The target is a NUDIX hydrolase from Gammaproteobacteria: MDDAAIPERDNDTAWRSRLRRALEGAPPAAVGGDHPGLTGERSAAHAAAVLIPVVAAPEPFIWFTQRSAALRHHPGQISFPGGRVEAFDADARAAALREAQEEIGLAPHHVEILGELPEYRTVTSFAIRPYVGWVDPLAAAEVAPDEMEVARLFGVPLEYALDHRHFRREPIERGGRRYRVYSIDYADNHIWGATAGMLYGLLDRLATLEAGDDGRCAGG

The starting binder is a nanobody: QVQLQESGGGLVQAGGSLRLSCAASGRLSRSYAMGWYRQAPGKERELVATINYWGFAAYADSVRGRFTIARDNAKNTVYLQMNSLNPEDTAVYYCNARNPRRRDDPEYNYWGQGTQVTVSS

In silico complex, binder last:
């Protein structure tokens, strides 16, 4: 009878509820991206999916991977677990879970998908579908990153990551075009580009939820 | 071949603290989680806390907030700081090292001999 109650001692339970509410329903039609001109663009794009894995804990945190410096593509890049959507994947959600299992050993049964964020388009022609997952706290020690592909697995406290004061917005120039790029630093980790952009998109969804909660008293 | 050696057990009054250590001899890859299980008389062995190479820990609900696990990768050693102990924490505590990608394979799952923790009222 009390399964809807959120104990005040369990901060992660409150966060799970907030995230679920922020992600209810279909994502907005607007497409996020590296550049405003990419939104609504119908050019060919490579389908990709990522998992934004929020790990349950008294202080919940988000896992990030850093690619091995020895890899041919994007060496040392910090990102969410994820990759291309393959023809054998049932959908992008399945691809995100498959990639997380392959990259960090996170079994899908430990992950509850809370919802998805708007598609994010990159200047490198990827269309990324981000899924926010709530990860069972017992999984935290059961992950085993693929040593060939992943140099590091690290966490950023959710409360830190979801605070606009920690983000910077910087213009960059590539191929004669100017782009705006979010970044966020945590300890010695510089998180930027699509990864920071998707994270900021989650922050924006929560801000919208909280604005809608002002004076909310009746069901609805 | 990996061998696990526990230390730090003993008798303590309720409300007290103990610190367990477990050193691994031999080679452990980064894929191994290390941690502690416990078994009280007549009960099943249960997880207490476990931590992977990258410092991510999991705790049983019954010890969350009171116990802290830490790992020194350079020494292949895991520590369990146990605070606010109560008589229900009385058990034999076993060190474990396990490769989660190979959890059904006994060759990738090592146990220590155990150390007794007794909490008197």
């Amino acid at each position: 009878m009390d399964d809807a109650a959120i104990p005040e001692r369990d901060n992660d339970t409150a966060w799970r509820s907030r995230l679920r509410r922020a992600l209810e329903g279909a994502p907005p039609a607007a497409v996020g991206g590296d550049h405003p001109g990419l939104t609504g663009e119908r050019s060919a794009a490579h389908a990709a999916a990522v998992l934004i894995p929020v790990v349950a804990a008294p202080e919940p945190f988000i896992w990030f991977t850093q690619r091995s410096a020895a890899l041919r593509h994007h060496p040392g890049q910090i990102s969410f677990p994820g990759g291309r959507v393959e023809a054998f994947d049932a959908d992008a959600r399945a691809a995100a879970l498959r990639e997380a299992q392959e990259e960090i050993g996170l079994a899908p049964h430990h992950v509850e998908i809370l919802g998805e964020l708007p598609e994010y388009r990159t200047v490198t022609s990827f269309a990324i579908r981000p899924y926010v997952g709530w990860v069972d706290p017992l999984a935290a020690a059961e992950v085993a990153p693929d040593e060939m592909e992943v140099a590091r697995l690290f966490g950023v406290p959710l409360e830190y990551a979801l605070d606009h004061r920690h983000f910077r917005r910087e213009p960059i120039e590539r191929g004669g075009r100017r782009y705006r790029v979010y970044s966020i630093d945590y300890a010695d980790n510089h998180i930027w580009g699509a990864t920071a952009g998707m994270l900021y998109g989650l922050l924006d969804r929560l801000a919208t939820l909280e604005a809608g909660d002002d004076g909310r008293c009746a069901g609805g | 071949q990996v061998q696990l050696q526990e230390s730090g057990g003993g008798l303590v009054q309720a409300g007290g603290s103990l610190r367990l250590s477990c050193a691994a001899s031999g080679r452990l890859s980064r894929s191994y989680a290390m941690g502690w299980y416990r078994q009280a008389p007549g009960k099943e062995r249960e997880l207490v806390a476990t931590i992977n190479y990258w410092g991510f820990a999991a705790y049983a609900d019954s010890v969350r907030g009171r116990f802290t696990i830490a790992r020194d990768n350079a020494k292949n050693t895991v520590y369990l700081q146990m605070n606010s102990l109560n008589p229900e924490d009385t058990a034999v505590y076993y060190c474990n090292a396990r490769n989660p990608r190979r959890r059904d394979d006994p060759e990738y799952n090592y146990w220590g001999q155990g150390t007794q923790v007794t909490v008197s009222s």

The site combines target helix residues around E102 and L138–E142, the V143–E147 loop, and a hydrophobic strand patch of F61, W63 and L153. The binder reaches it mainly through CDR2 and CDR3. Numbering is sequential along each chain, not by an antibody scheme.

Every structure and binding effect here is computed, not measured. Each trial makes substitutions in the best binder so far, called the parent.

## Trial 1: I51→M, Y59→F, R101→Y

Binder I51 and Y59 only graze the target, whereas R101 hydrogen-bonds to the backbone of target E102 and A144. Think of these substitutions as a predicted downgrade to binding. No reliable pose emerges. Losing arginine's hydrogen bonds is a plausible cause, but the three changes are not separated.

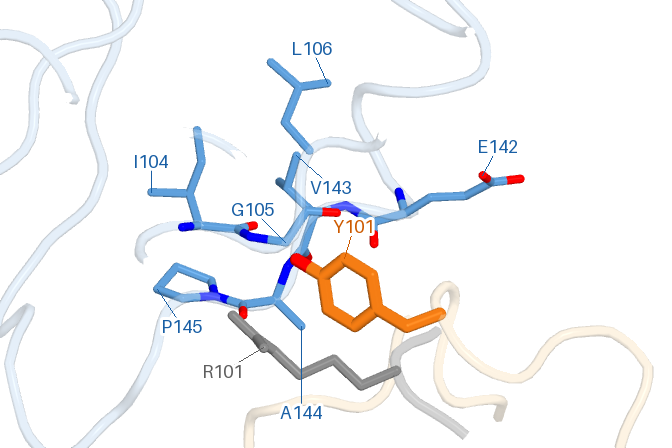
R101→Y overlaid on the parent's pose, with the old side chain gray, the new one orange, and target residues including G105 and A144 blue. Each close-up shows one of several predicted models, with close polar atoms joined by dashes; the text counts only contacts that most of the models share.

## Trial 2: W54→F, A58→D, E107→D

Binder W54 rests on target P145, R152 and L153, and A58 on target L138; E107 has no steady contact. Introduced into the parent, these substitutions produce a predicted loss in binding. The variant cannot be placed confidently. Aspartate may sit poorly near hydrophobic L138 and acidic E142 of the target, though the other changes could contribute.

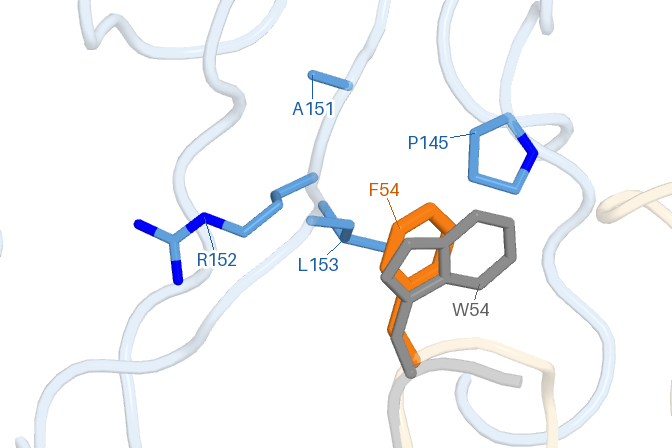
W54→F beside target P145, R152 and L153.

## Trial 3: I51→F, A58→I

Binder I51 brushes target A141, and A58 lies against target L138. With both enlarged, predicted affinity decreases relative to the parent. The pose is uncertain, so contacts cannot say which substitution is responsible.

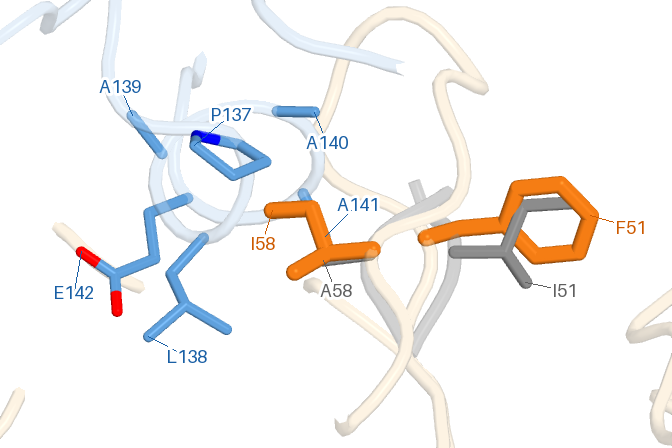
A58→I and I51→F overlaid on the parent's pose, near target L138 and A141.

## Trial 4: N52→F, W54→F

Binder N52 hydrogen-bonds to the backbone of target A140 and touches A141, while W54 covers target P145, R152 and L153. Predicted binding under this pair is impaired. No dependable pose results. Phenylalanine cannot replace asparagine's hydrogen bond, which may matter, but W54→F is also a suspect.

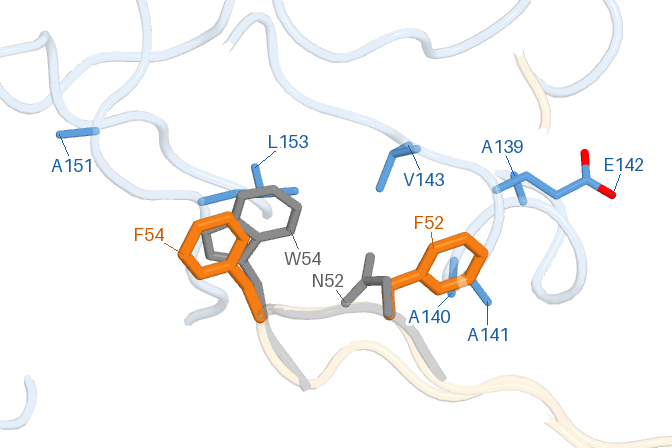
N52→F and W54→F overlaid on the parent's pose, near target A140, A141 and L153.

## Trial 5: A58→R, P100→L

Binder A58 touches target L138, and P100 touches target E142. Think of this pair as a predicted upgrade to binding; both are carried forward.

R58 keeps the L138 contact and adds a salt bridge to target E142, while L100 reaches target E142 and A144. Binder N52 and R103 gain hydrogen bonds to the backbone of target V143 and E142, respectively. Arginine offers a nonpolar stem and a positive tip, a combination that aspartate and isoleucine lack. That may explain the gain, although L100 could share the credit.

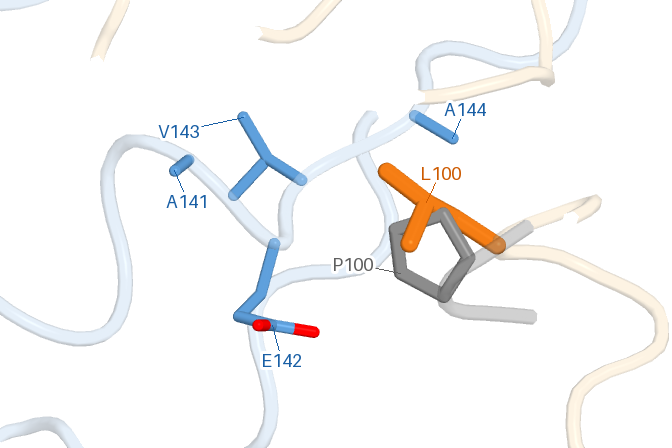
P100→L beside target E142 and A144.

## Trial 6: F56→Y

Binder F56 nestles against target F61, W63, A140 and L153. Introduced into the parent, tyrosine produces a gain in predicted binding and is kept. Y56 gives up the L153 contact but holds the others and hydrogen-bonds to target W63. The ring probably preserves the hydrophobic fit while its hydroxyl adds a polar anchor.

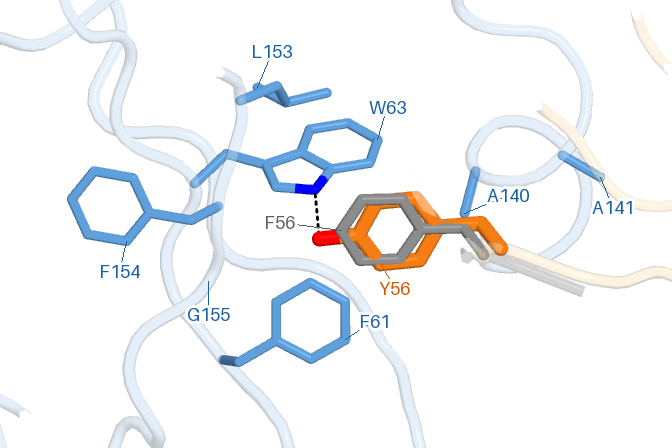
F56→Y among target F61, W63, A140 and L153.

## Trial 7: N52→L, Y56→K, R101→N

All three binder residues hydrogen-bond to the target: N52 and R101 to its backbone, Y56 to W63. With them replaced, predicted affinity falls far below the parent's. There is no trustworthy pose. Disturbing several anchors at once likely costs too much, though their shares are unknown.

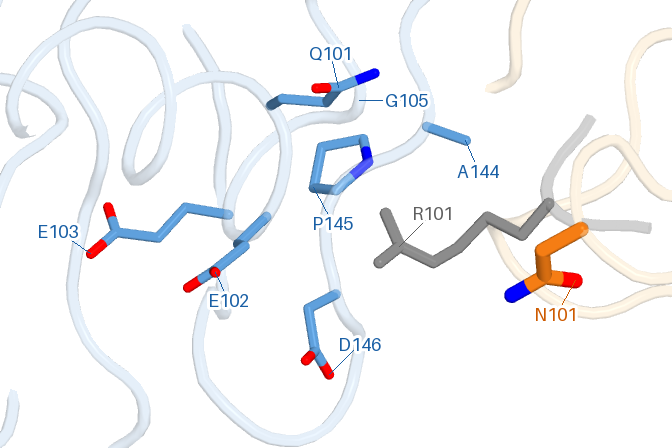
R101→N overlaid on the parent's pose, near target E102, A144 and D146.

## Trial 8: R101→Q

Binder R101 bonds to the backbone of target E102 and A144 and lies against A144 and D146. Predicted binding under this substitution is severely impaired. The variant finds no convincing pose. Glutamine is shorter and uncharged, so it probably cannot span the target's helix and loop as arginine does.

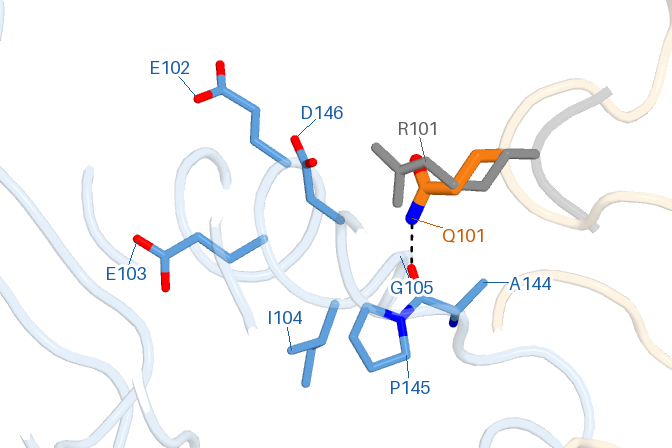
R101→Q near target E102, A144 and D146.

## Trial 9: Y56→M

Binder Y56 contacts target F61, W63 and A140, with a hydrogen bond to W63. Think of methionine here as a large downgrade to predicted binding. M56 touches target W63, A140 and A141 but loses F61 and the hydrogen bond. A new bond from binder N52 to the backbone of target A141 does not compensate. Hydrophobicity alone seems insufficient at this aromatic patch.

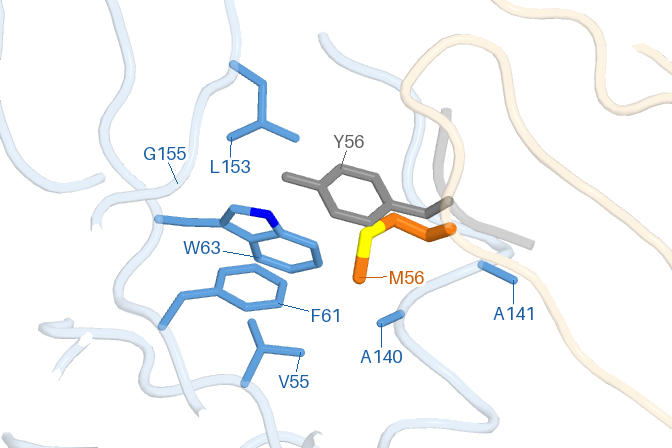
Y56→M among target F61, W63, A140 and A141.

## Trial 10: S31→G, L100→F

The backbone of binder S31 hydrogen-bonds to target E147, and L100 rests on target E142 and A144. Introduced into the parent, the pair produces a large predicted loss in binding. The pose is unresolved. Glycine may loosen CDR1, or phenylalanine may crowd the target loop.

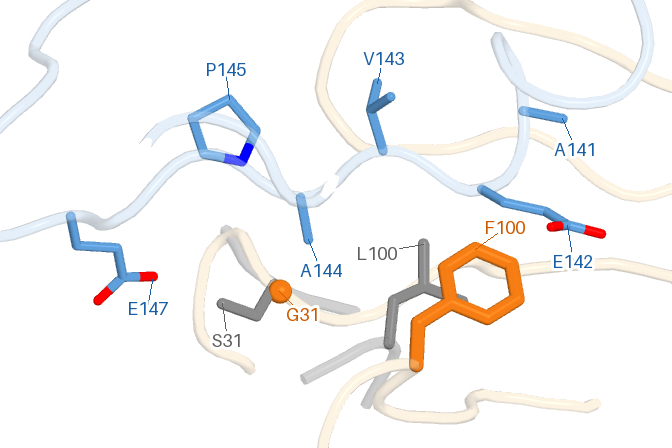
L100→F and S31→G overlaid on the parent's pose, near target E142, A144 and E147.

## Trial 11: A57→F

Binder A57 only skims target A141. With phenylalanine there, predicted affinity increases relative to the parent, and F57 is kept. The ring also does little more than skim A141, so the contacts do not explain the gain.

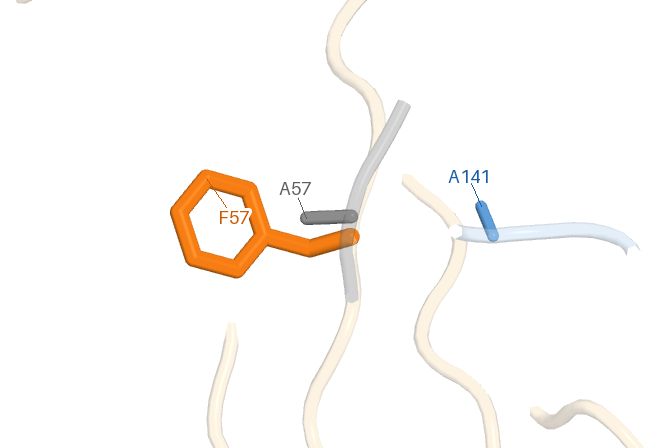
A57→F beside target A141.

## Trial 12: S29→W, Y56→R, R58→Q

Binder S29 hydrogen-bonds to target E147, Y56 occupies the aromatic patch, and R58 pairs with target E142. Under these substitutions, binding is expected to be greatly impaired. No pose is reliable. Removing a hydroxyl, a ring and a salt-bridging charge could each hurt.

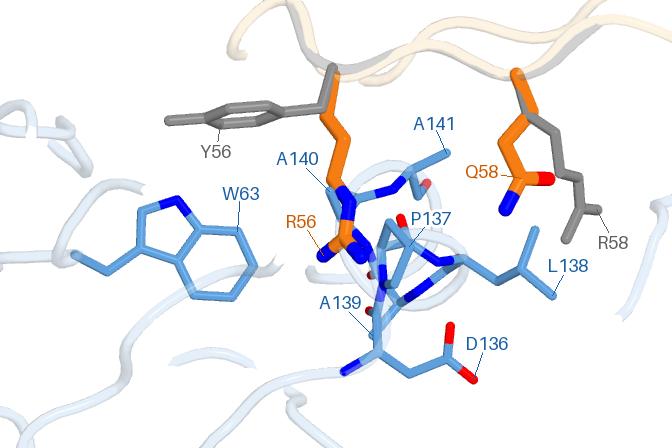
Y56→R and R58→Q overlaid on the parent's pose, near target W63, L138 and A140.

## Trial 13: R101→Q

In a parent now carrying F57, binder R101 still links the backbones of target E102 and A144. Think of glutamine as a major predicted downgrade here too. Q101 holds target A144 but loses E102 and D146, and binder N52 loses its bond to target V143. This supports the inference that arginine's reach matters.

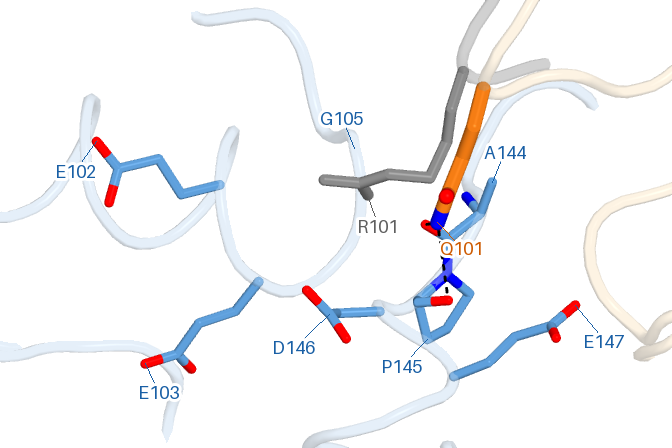
R101→Q beside target E102, A144 and D146.

## Trial 14: W54→L, G55→L, P106→A

Binder W54 lies on target P145, R152 and L153; G55 and P106 make no lasting contact. Introduced into the parent, the trio produces a predicted gain in binding, and all are kept.

L54 retains target P145 and L153, while L55 and A106 still have no steady partner. Binder R101 gains a salt bridge to target D146. The binder's loops may settle more favorably, but no single substitution can be credited.

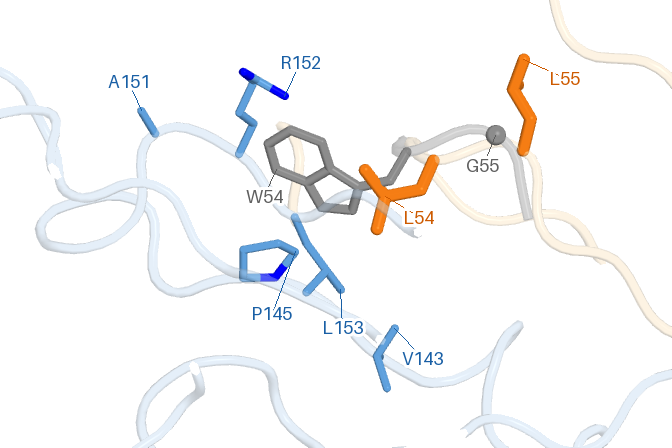
W54→L and G55→L near target P145, R152 and L153.

## Trial 15: F57→L

Binder F57 has only a glancing contact with target A141. With leucine there, predicted affinity drops sharply relative to the parent. The pose shifts, and L57 meets target Y186. Phenylalanine outperforms both alanine and leucine, perhaps because its ring supports the shape of CDR2.

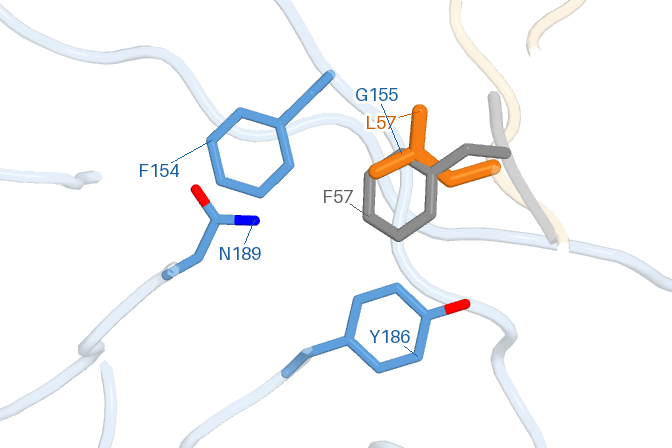
F57→L with the parent overlaid on the new pose, near target F154, Y186 and N189.

## The final design

The best design comes from trial 14: QVQLQESGGGLVQAGGSLRLSCAASGRLSRSYAMGWYRQAPGKERELVATINYLLYFRYADSVRGRFTIARDNAKNTVYLQMNSLNPEDTAVYYCNARNLRRRDDAEYNYWGQGTQVTVSS

It carries W54→L, G55→L, F56→Y, A57→F, A58→R, P100→L and P106→A. Its predicted binding is far better than the starting binder's, and its interface is modelled with confidence.

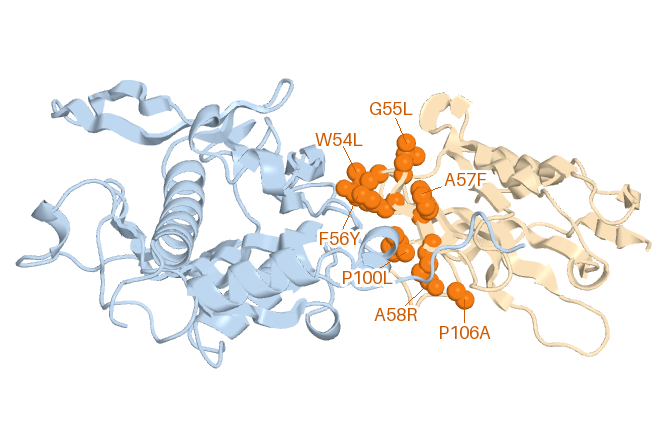
The final complex, with the target pale blue, the binder pale orange, and side chains that differ from the start as orange spheres.

## What this target wants

The predictions most clearly favor arginine at binder position 101, spanning target E102, A144 and D146, and tyrosine at 56, against target F61 and W63. They also favor phenylalanine at 57, despite its scant contact.

Support elsewhere comes from grouped substitutions and modelled contacts. Target E142 draws positive charge from binder R58, R98 and R103. Leucines at binder 54 and 100 suit the surfaces around target P145 and A144. Small polar side chains supply hydrogen bonds: binder N52 to the target backbone, and S29 and S31 to target E147.

The predictions argue against shortening binder R101 or removing the rings at 56 and 57. More tentatively, they disfavor hydrophobic residues at 52, an acid at 58, and phenylalanine at 54 or 100.